# Designing a minibinder for a Pseudomonas cytoplasmic protein

The target is a cytoplasmic protein from Pseudomonas.

Target sequence: MDYQLQEECITLPKGFSDRTVNMFVLGQDIPAPLSITLSRDIHLQGEDLNTYVQRQLKLLTSRLRSYTVLARKAISTSNASLEPGIEIEAYYLNETHTIHQRQAAFMIGGGQVLVFSYTSQADFTDQRNRDWTDLIASFTSKSETTLNSVKE

Starting binder sequence: GKEELLELVRNSSFLYPPLVQEAASKLQKLAKKYPGAFNIEEFKKSLGSKESAAEFIADLFEFEEKVEKQ

In silico complex, binder last:
């Protein structure tokens, strides 16, 4: 099923930052057994995607217990105008539980990095790995159309 | 400290999901031990923005730290 993030668009004044988070969860439990988040960061001036991701990994390693990177690889959406992103496959410990993670980061212009996160309380099955790949591949950017309500 | 945590939650999309997961685990335990101290529905509502999530998570972690000093 396709998910549209917005039915309508607004134009924000210059200088406003988008701090929204889209969060999708499996089931009703807290914490959820599986969740997806989509949010945006502002990267440092002059920072490329590789440097941004390295800075994030240092932060995660310093803050999370036993944060362990299993893989770092290129990842693409279906949007050809968007440069390939970086995917991190990782796990860490929350008390006695292993938390499994996939994160994908993309430069989207305007000083912004778009980040998808896939967080699981269990090892990713083959199906969940395919679901993750399909989720990222399904991302299409709507045309950056300014809604012009001005009529003749 | 608390202020550093708020800044981290606000400014790191990579760190946001792990902190939400940690907060959810703590909330589940603390809500059982201290009924009425935290509202699970308010937690869920807070997760739609980095700002509101940061405030809730920071308050939750501060509360936990205080009760564990006793």
């Amino acid at each position: 099923m396709d998910y549209q993030l917005q039915e309508e668009c607004i134009t924000l004044p210059k200088g406003f930052s988008d701090r929204t988070v889209n969060m999708f969860v499996l089931g009703q439990d807290i914490p959820a057994p599986l969740s997806i988040t989509l949010s945006r960061d502002i990267h440092l001036q002059g920072e490329d995607l590789n440097t941004y991701v390295q800075r994030q990994l240092k932060l995660l390693t310093s803050r999370l217990r036993s944060y362990t990177v299993l893989a770092r690889k290129a990842i693409s959406t279906s949007n050809a105008s968007l440069e390939p992103g970086i995917e991190i496959e990782a796990y860490y410990l929350n008390e006695t539980h292993t938390i499994h993670q996939r994160q994908a980061a993309f430069m989207i212009g305007g000083g912004q990095v778009l980040v998808f996160s896939y967080t699981s309380q269990a090892d990713f099955t083959d199906q969940r790995n395919r679901d993750w790949t399909d989720l990222i591949a399904s991302f299409t950017s709507k045309s950056e159309t300014t809604l012009n309500s001005v009529k003749e | 400290g608390k202020e550093e945590l708020l800044e981290l939650v606000r400014n790191s999309s990579f760190l946001y999901p792990p902190l939400v997961q940690e907060a959810a685990s703590k909330l589940q335990k603390l809500a059982k031990k201290y009924p009425g101290a935290f509202n699970i529905e308010e937690f869920k509502k807070s997760l739609g923005s980095k700002e509101s999530a940061a405030e809730f998570i920071a308050d939750l972690f501060e509360f936990e730290e205080k009760v564990e000093k006793q």

All structures and changes in binding described here come from computation, not experiment.

## 1. What happens with E22→I and K50→R?

In the starting design, the first parent, E22 in helix 2 forms a salt bridge with target R63. K50 in helix 4 forms one with target D41 and hydrogen-bonds to the backbones of R19 and R40.

The variant is predicted to bind better and becomes the parent. I22 gives up the salt bridge to pack against target Y92, while binder E4 now pairs with R63. R50 loses the bond to R19, keeps the links to R40 and D41, and adds contact with V21. The extra nonpolar contact may help, but neither mutation can be credited alone.

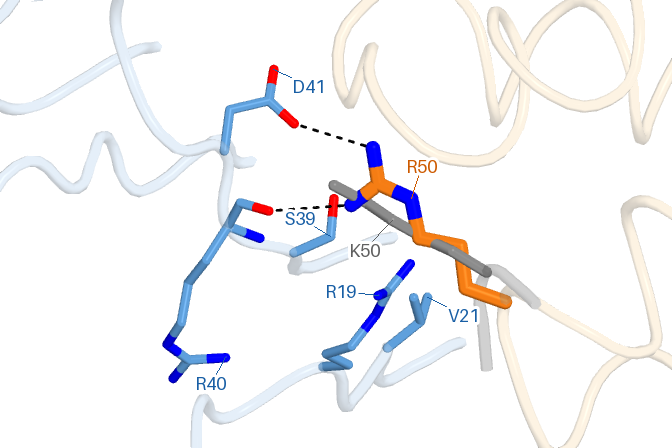
Binder K50→R is shown with target R19, V21, S39, R40 and D41, with the old side chain gray, the new one orange and target residues blue. Here and below, any dashes link polar atoms that lie close in one sampled model; the discussion ignores those that don't recur across predictions.

## 2. How do Y16→K and R50→F fare?

Binder Y16, in helix 2, rests against target V21 and T37. R50 engages target V21, R40 and D41.

Predicted affinity is far lower. K16 touches only V21, and F50 finds no stable contact. Losing the D41 salt bridge probably hurts, as may placing a charge beside nonpolar V21.

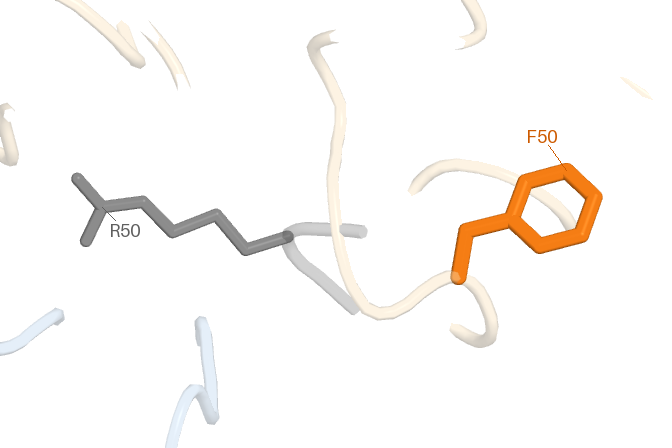
Binder R50→F is shown with the old binder laid onto the new pose and no target residue near enough to draw.

## 3. What follows from N11→Q and R50→L?

Binder N11, in helix 1, only grazes target D41, whereas R50 forms a salt bridge with it and bonds to the R40 backbone.

This variant is inferior by the score. Q11 stays peripheral, and L50 retains only the contact with V21. Leucine cannot replace arginine's polar links, which makes it the likelier cause.

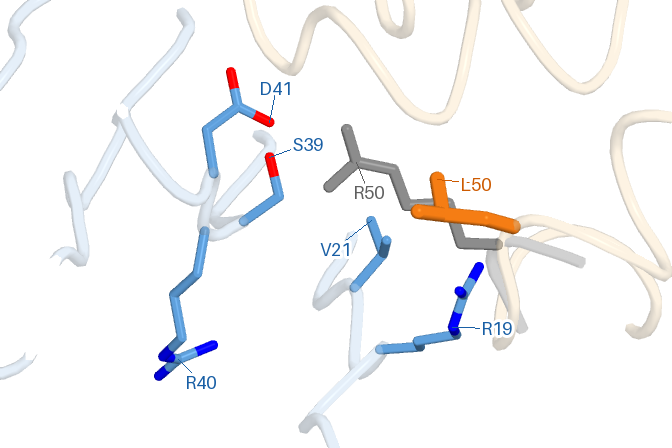
Binder R50→L appears with target R19, V21, S39, R40 and D41.

## 4. What do P18→I and E51→D do?

Binder P18, in helix 2, nestles against target L64, Y92 and Q101. E51, in helix 4, forms a salt bridge with target R19.

Predicted affinity is about the same, so the parent stays. D51 preserves the salt bridge, and I18 additionally reaches L60 and Y67. Meanwhile binder L15 loses touch with target L59 and R63, so gains and losses may cancel.

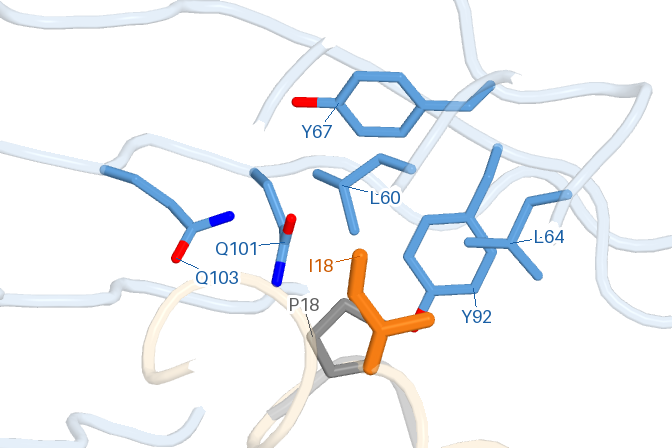
Binder P18→I is drawn among target L60, L64, Y67, Y92, Q101 and Q103.

## 5. How does L8→E fare?

Binder L8, in helix 1, lies against L59 and R63 on a target helix.

The variant is superior by the score and becomes the parent, carrying E8 forward with I22 and R50. E8 still touches L59 and takes over the R63 salt bridge from binder E4. Nearby, binder L5 gains contact with R63, and R10 gains a backbone hydrogen bond to target R19. Glutamate probably suits this spot because its methylene groups can lie on the leucine while its carboxylate meets the arginine.

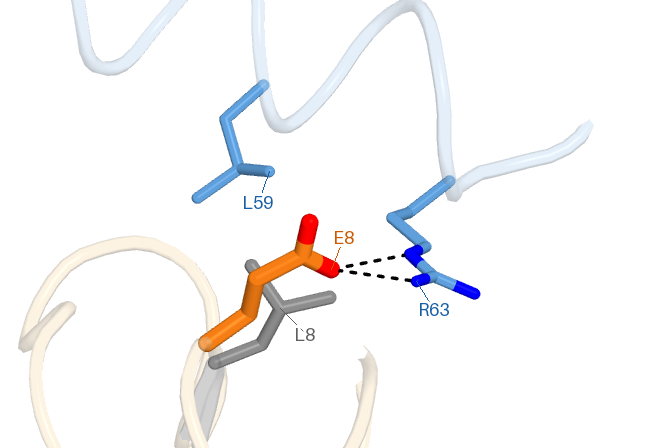
Binder L8→E is shown beside target L59 and R63.

## 6. What happens with L5→D and R10→D?

Both positions are in binder helix 1. L5 leans on target R63, and the backbone of R10 bonds to target R19.

The variant is predicted to bind much worse. Yet D5 forms a salt bridge with R63, and D10 forms one with R19, so the new contacts do not explain the result. Aspartate is a poor helix former and costly to strip of water, which might outweigh these pairings.

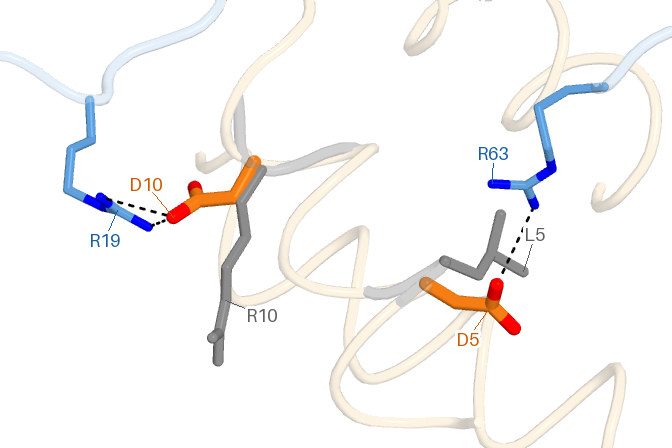
Binder R10→D and L5→D appear with target R19 and R63.

## 7. What comes of R10→K and E51→D?

Both binder residues contact target R19, R10 through its backbone and E51 through a salt bridge.

By the score, the variant is about level with the parent, which is retained. K10 and D51 keep both interactions. Each mutation preserves charge, and side-chain length seems to matter little here.

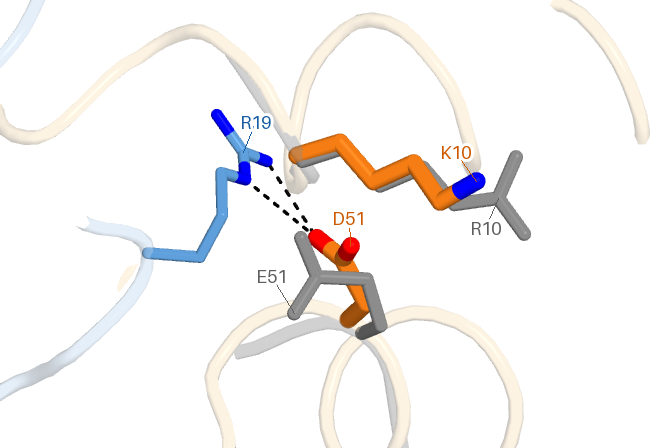
Binder R10→K and E51→D are drawn with target R19.

## 8. What does K2→R do?

Binder K2, near the start of helix 1, has no lasting contact with the target.

Predicted affinity is essentially unchanged, and the mutation is not kept. R2 also stays clear of the target, so exchanging one positive residue for another probably leaves the interface alone.

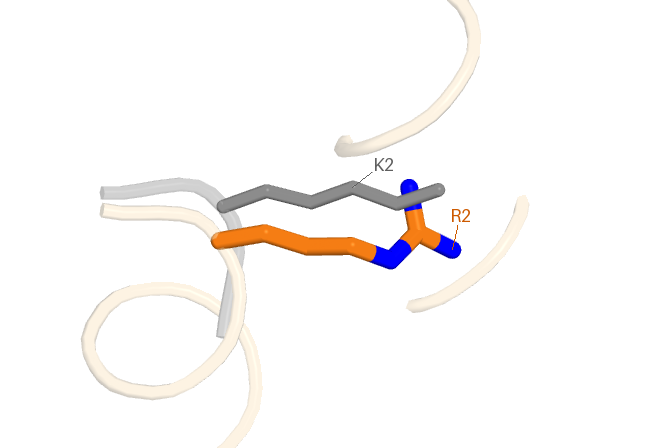
Binder K2→R is shown with no target residue close enough to draw.

## 9. How do F14→V and E51→F fare?

Binder F14, in the loop between helices 1 and 2, sits in a pocket lined by target Y52, Q56, L60, Q103, A105 and V115. E51 pairs with target R19.

The variant is predicted to bind worse. V14 no longer reaches A105, and binder L15 loses contact with target L60. F51 lies against R19 without a salt bridge. An underfilled pocket and the lost charge pair could both contribute.

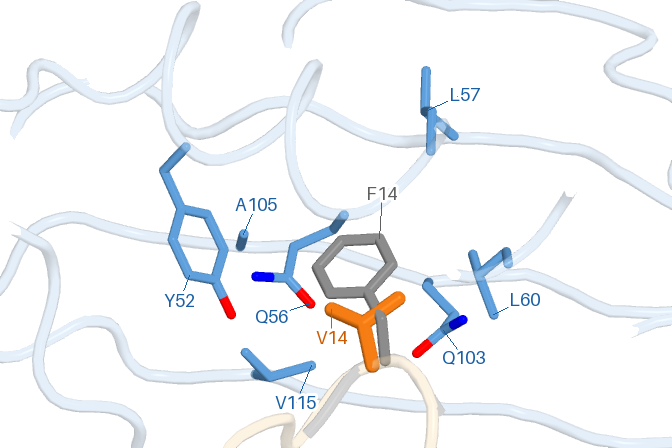
Binder F14→V is shown among target Y52, Q56, L57, L60, Q103, A105 and V115.

## 10. What follows from K29→A and E51→D?

Binder K29, in helix 2, forms a salt bridge with target loop residue E95. E51 forms one with target R19.

Predicted binding is much the same, and the parent remains. D51 holds on to R19, while A29 makes no steady contact. The E95 salt bridge therefore looks dispensable, perhaps because water competes well for these charges.

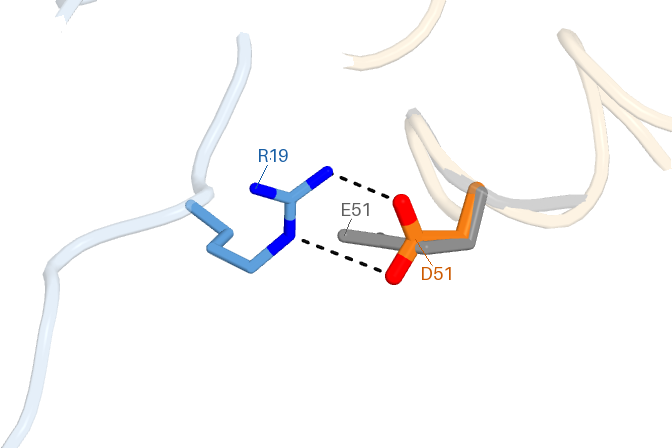
Binder E51→D appears beside target R19.

## 11. What happens with Y16→L?

In this parent, binder Y16 rests on target V21.

The variant is comparable by the score and does not replace the parent. L16 makes the same contact, suggesting that a nonpolar side chain suffices without the ring or hydroxyl.

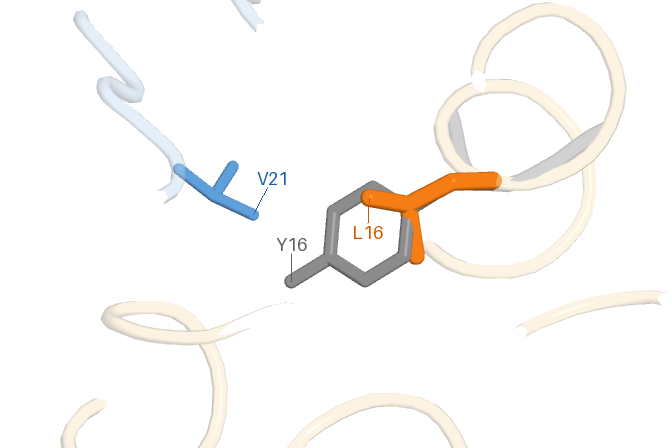
Binder Y16→L is drawn next to target V21.

## 12. What do N11→Q and F14→S do?

Binder N11 brushes target R19 and D41. F14 fills the target pocket around Y52 and L60, and its backbone bonds to Q103.

Predicted affinity is much lower. Q11 remains marginal. S14 keeps the backbone bond and touches Q56 and L60, but loses Y52, A105 and V115. The likely cause is that small, polar serine leaves this largely hydrophobic pocket even emptier than valine does, although Q11 is not tested alone.

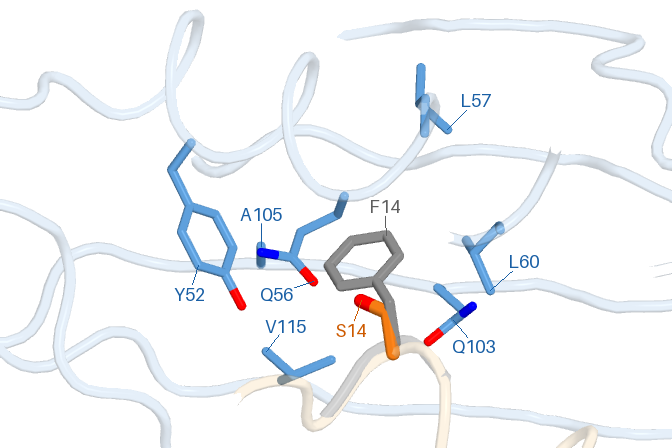
Binder F14→S is shown among target Y52, Q56, L57, L60, Q103, A105 and V115.

## 13. What comes of E8→W and E51→Y?

Binder E8 touches target L59 and pairs with R63, while E51 pairs with target R19.

This variant is far inferior by the score. W8 lies on L59 and R63, and Y51 on R19, but both salt bridges are gone. Aromatic rings can stack on arginine, yet here they appear to be poor substitutes for negative charge.

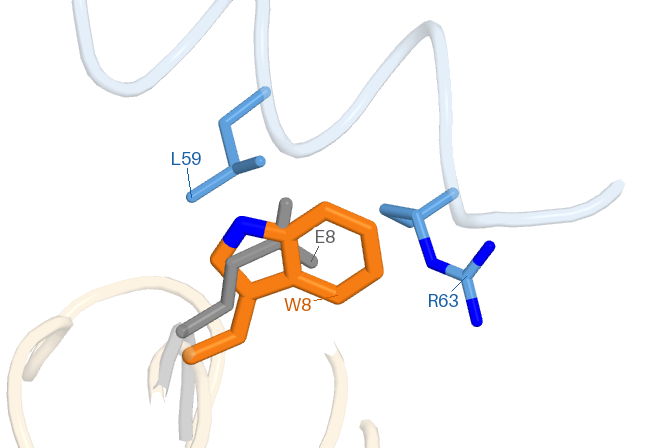
Binder E8→W appears with target L59 and R63.

## 14. How does E8→A fare?

Here only binder E8 changes, the residue spanning target L59 and R63.

The variant is predicted to bind worse. A8 hardly reaches R63 and misses L59, and binder L5 also loses contact with R63. Since leucine touches both target residues and is still inferior to glutamate by the score, charge probably matters as well as reach.

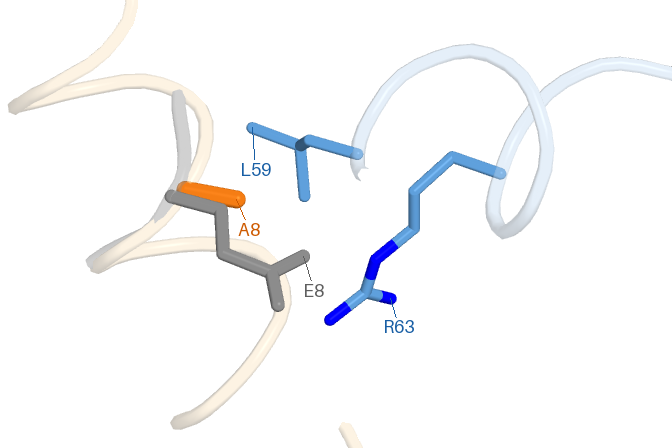
Binder E8→A is drawn beside target L59 and R63.

## 15. What does E51→I do?

This mutation stands alone at binder E51, the salt-bridge partner of target R19.

Predicted affinity is lower. I51 touches R19 but cannot balance its charge. Variants with aspartate here hold level, while those with an uncharged residue all fall behind, which points to a need for the carboxylate.

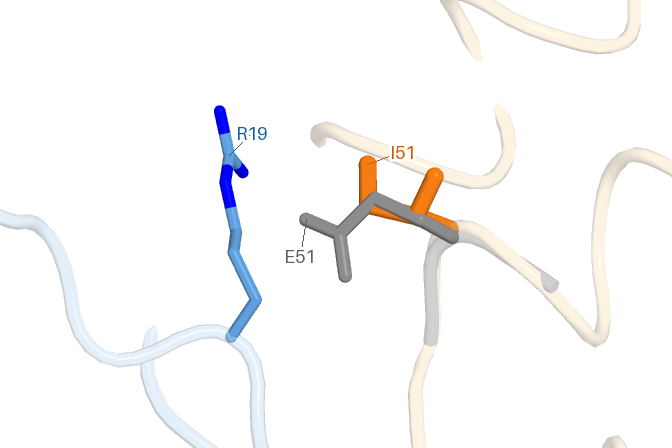
Binder E51→I is shown next to target R19.

## 16. What happens with R50→P?

Binder R50 touches target V21, bonds to the R40 backbone and pairs with D41, although it also lies near the like charge of R19.

The variant is inferior by the score. P50 keeps only the V21 contact, just as leucine does. The polar links to R40 and D41 seem to outweigh any repulsion from R19, and proline may also constrain the backbone unfavorably.

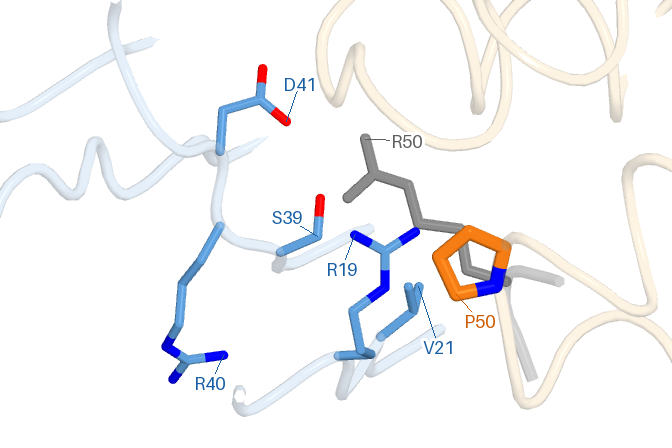
Binder R50→P appears with target R19, V21, S39, R40 and D41.

## What does this target want from a binder?

The best design is variant 5, which carries L8→E, E22→I and K50→R. It is predicted to bind far better than the starting design, and its interface is modelled with confidence.

Final binder sequence: GKEELLEEVRNSSFLYPPLVQIAASKLQKLAKKYPGAFNIEEFKKSLGSRESAAEFIADLFEFEEKVEKQ

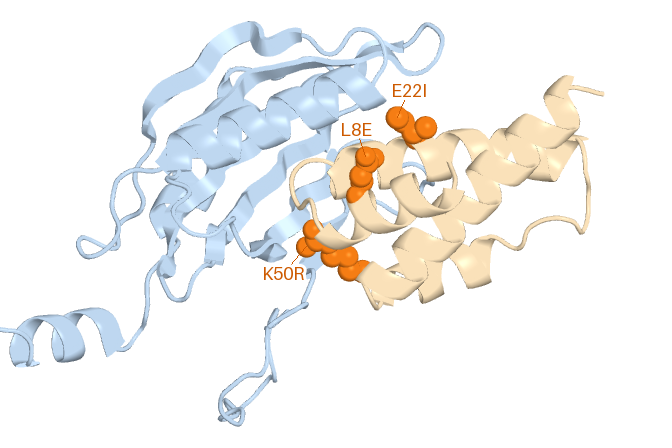
The whole final complex shows the target in pale blue and the binder in pale orange, with side chains that differ from the start as orange spheres.

The predictions favor a large hydrophobic side chain at binder position 14, where phenylalanine fills the pocket around target Y52, L60, A105 and V115. Binder L15, P17, P18 and I22 extend the nonpolar contact, and S12 and S13 hydrogen-bond to target Q56, S39 and D41. Of these neighbors, only P18 is varied in its present form, and isoleucine appears tolerated there.

Around this core, the predictions favor matched charges: glutamate at binder position 8 for target R63, arginine at 50 for D41 and the R40 backbone, and glutamate or aspartate at 51 for R19. Binder positions 2 and 29 look permissive, and position 16 accepts tyrosine or leucine.

They disfavor small residues at position 14, uncharged replacements at 8, 50 or 51, and aspartates placed together at 5 and 10, where even new salt bridges accompany much lower predicted affinity.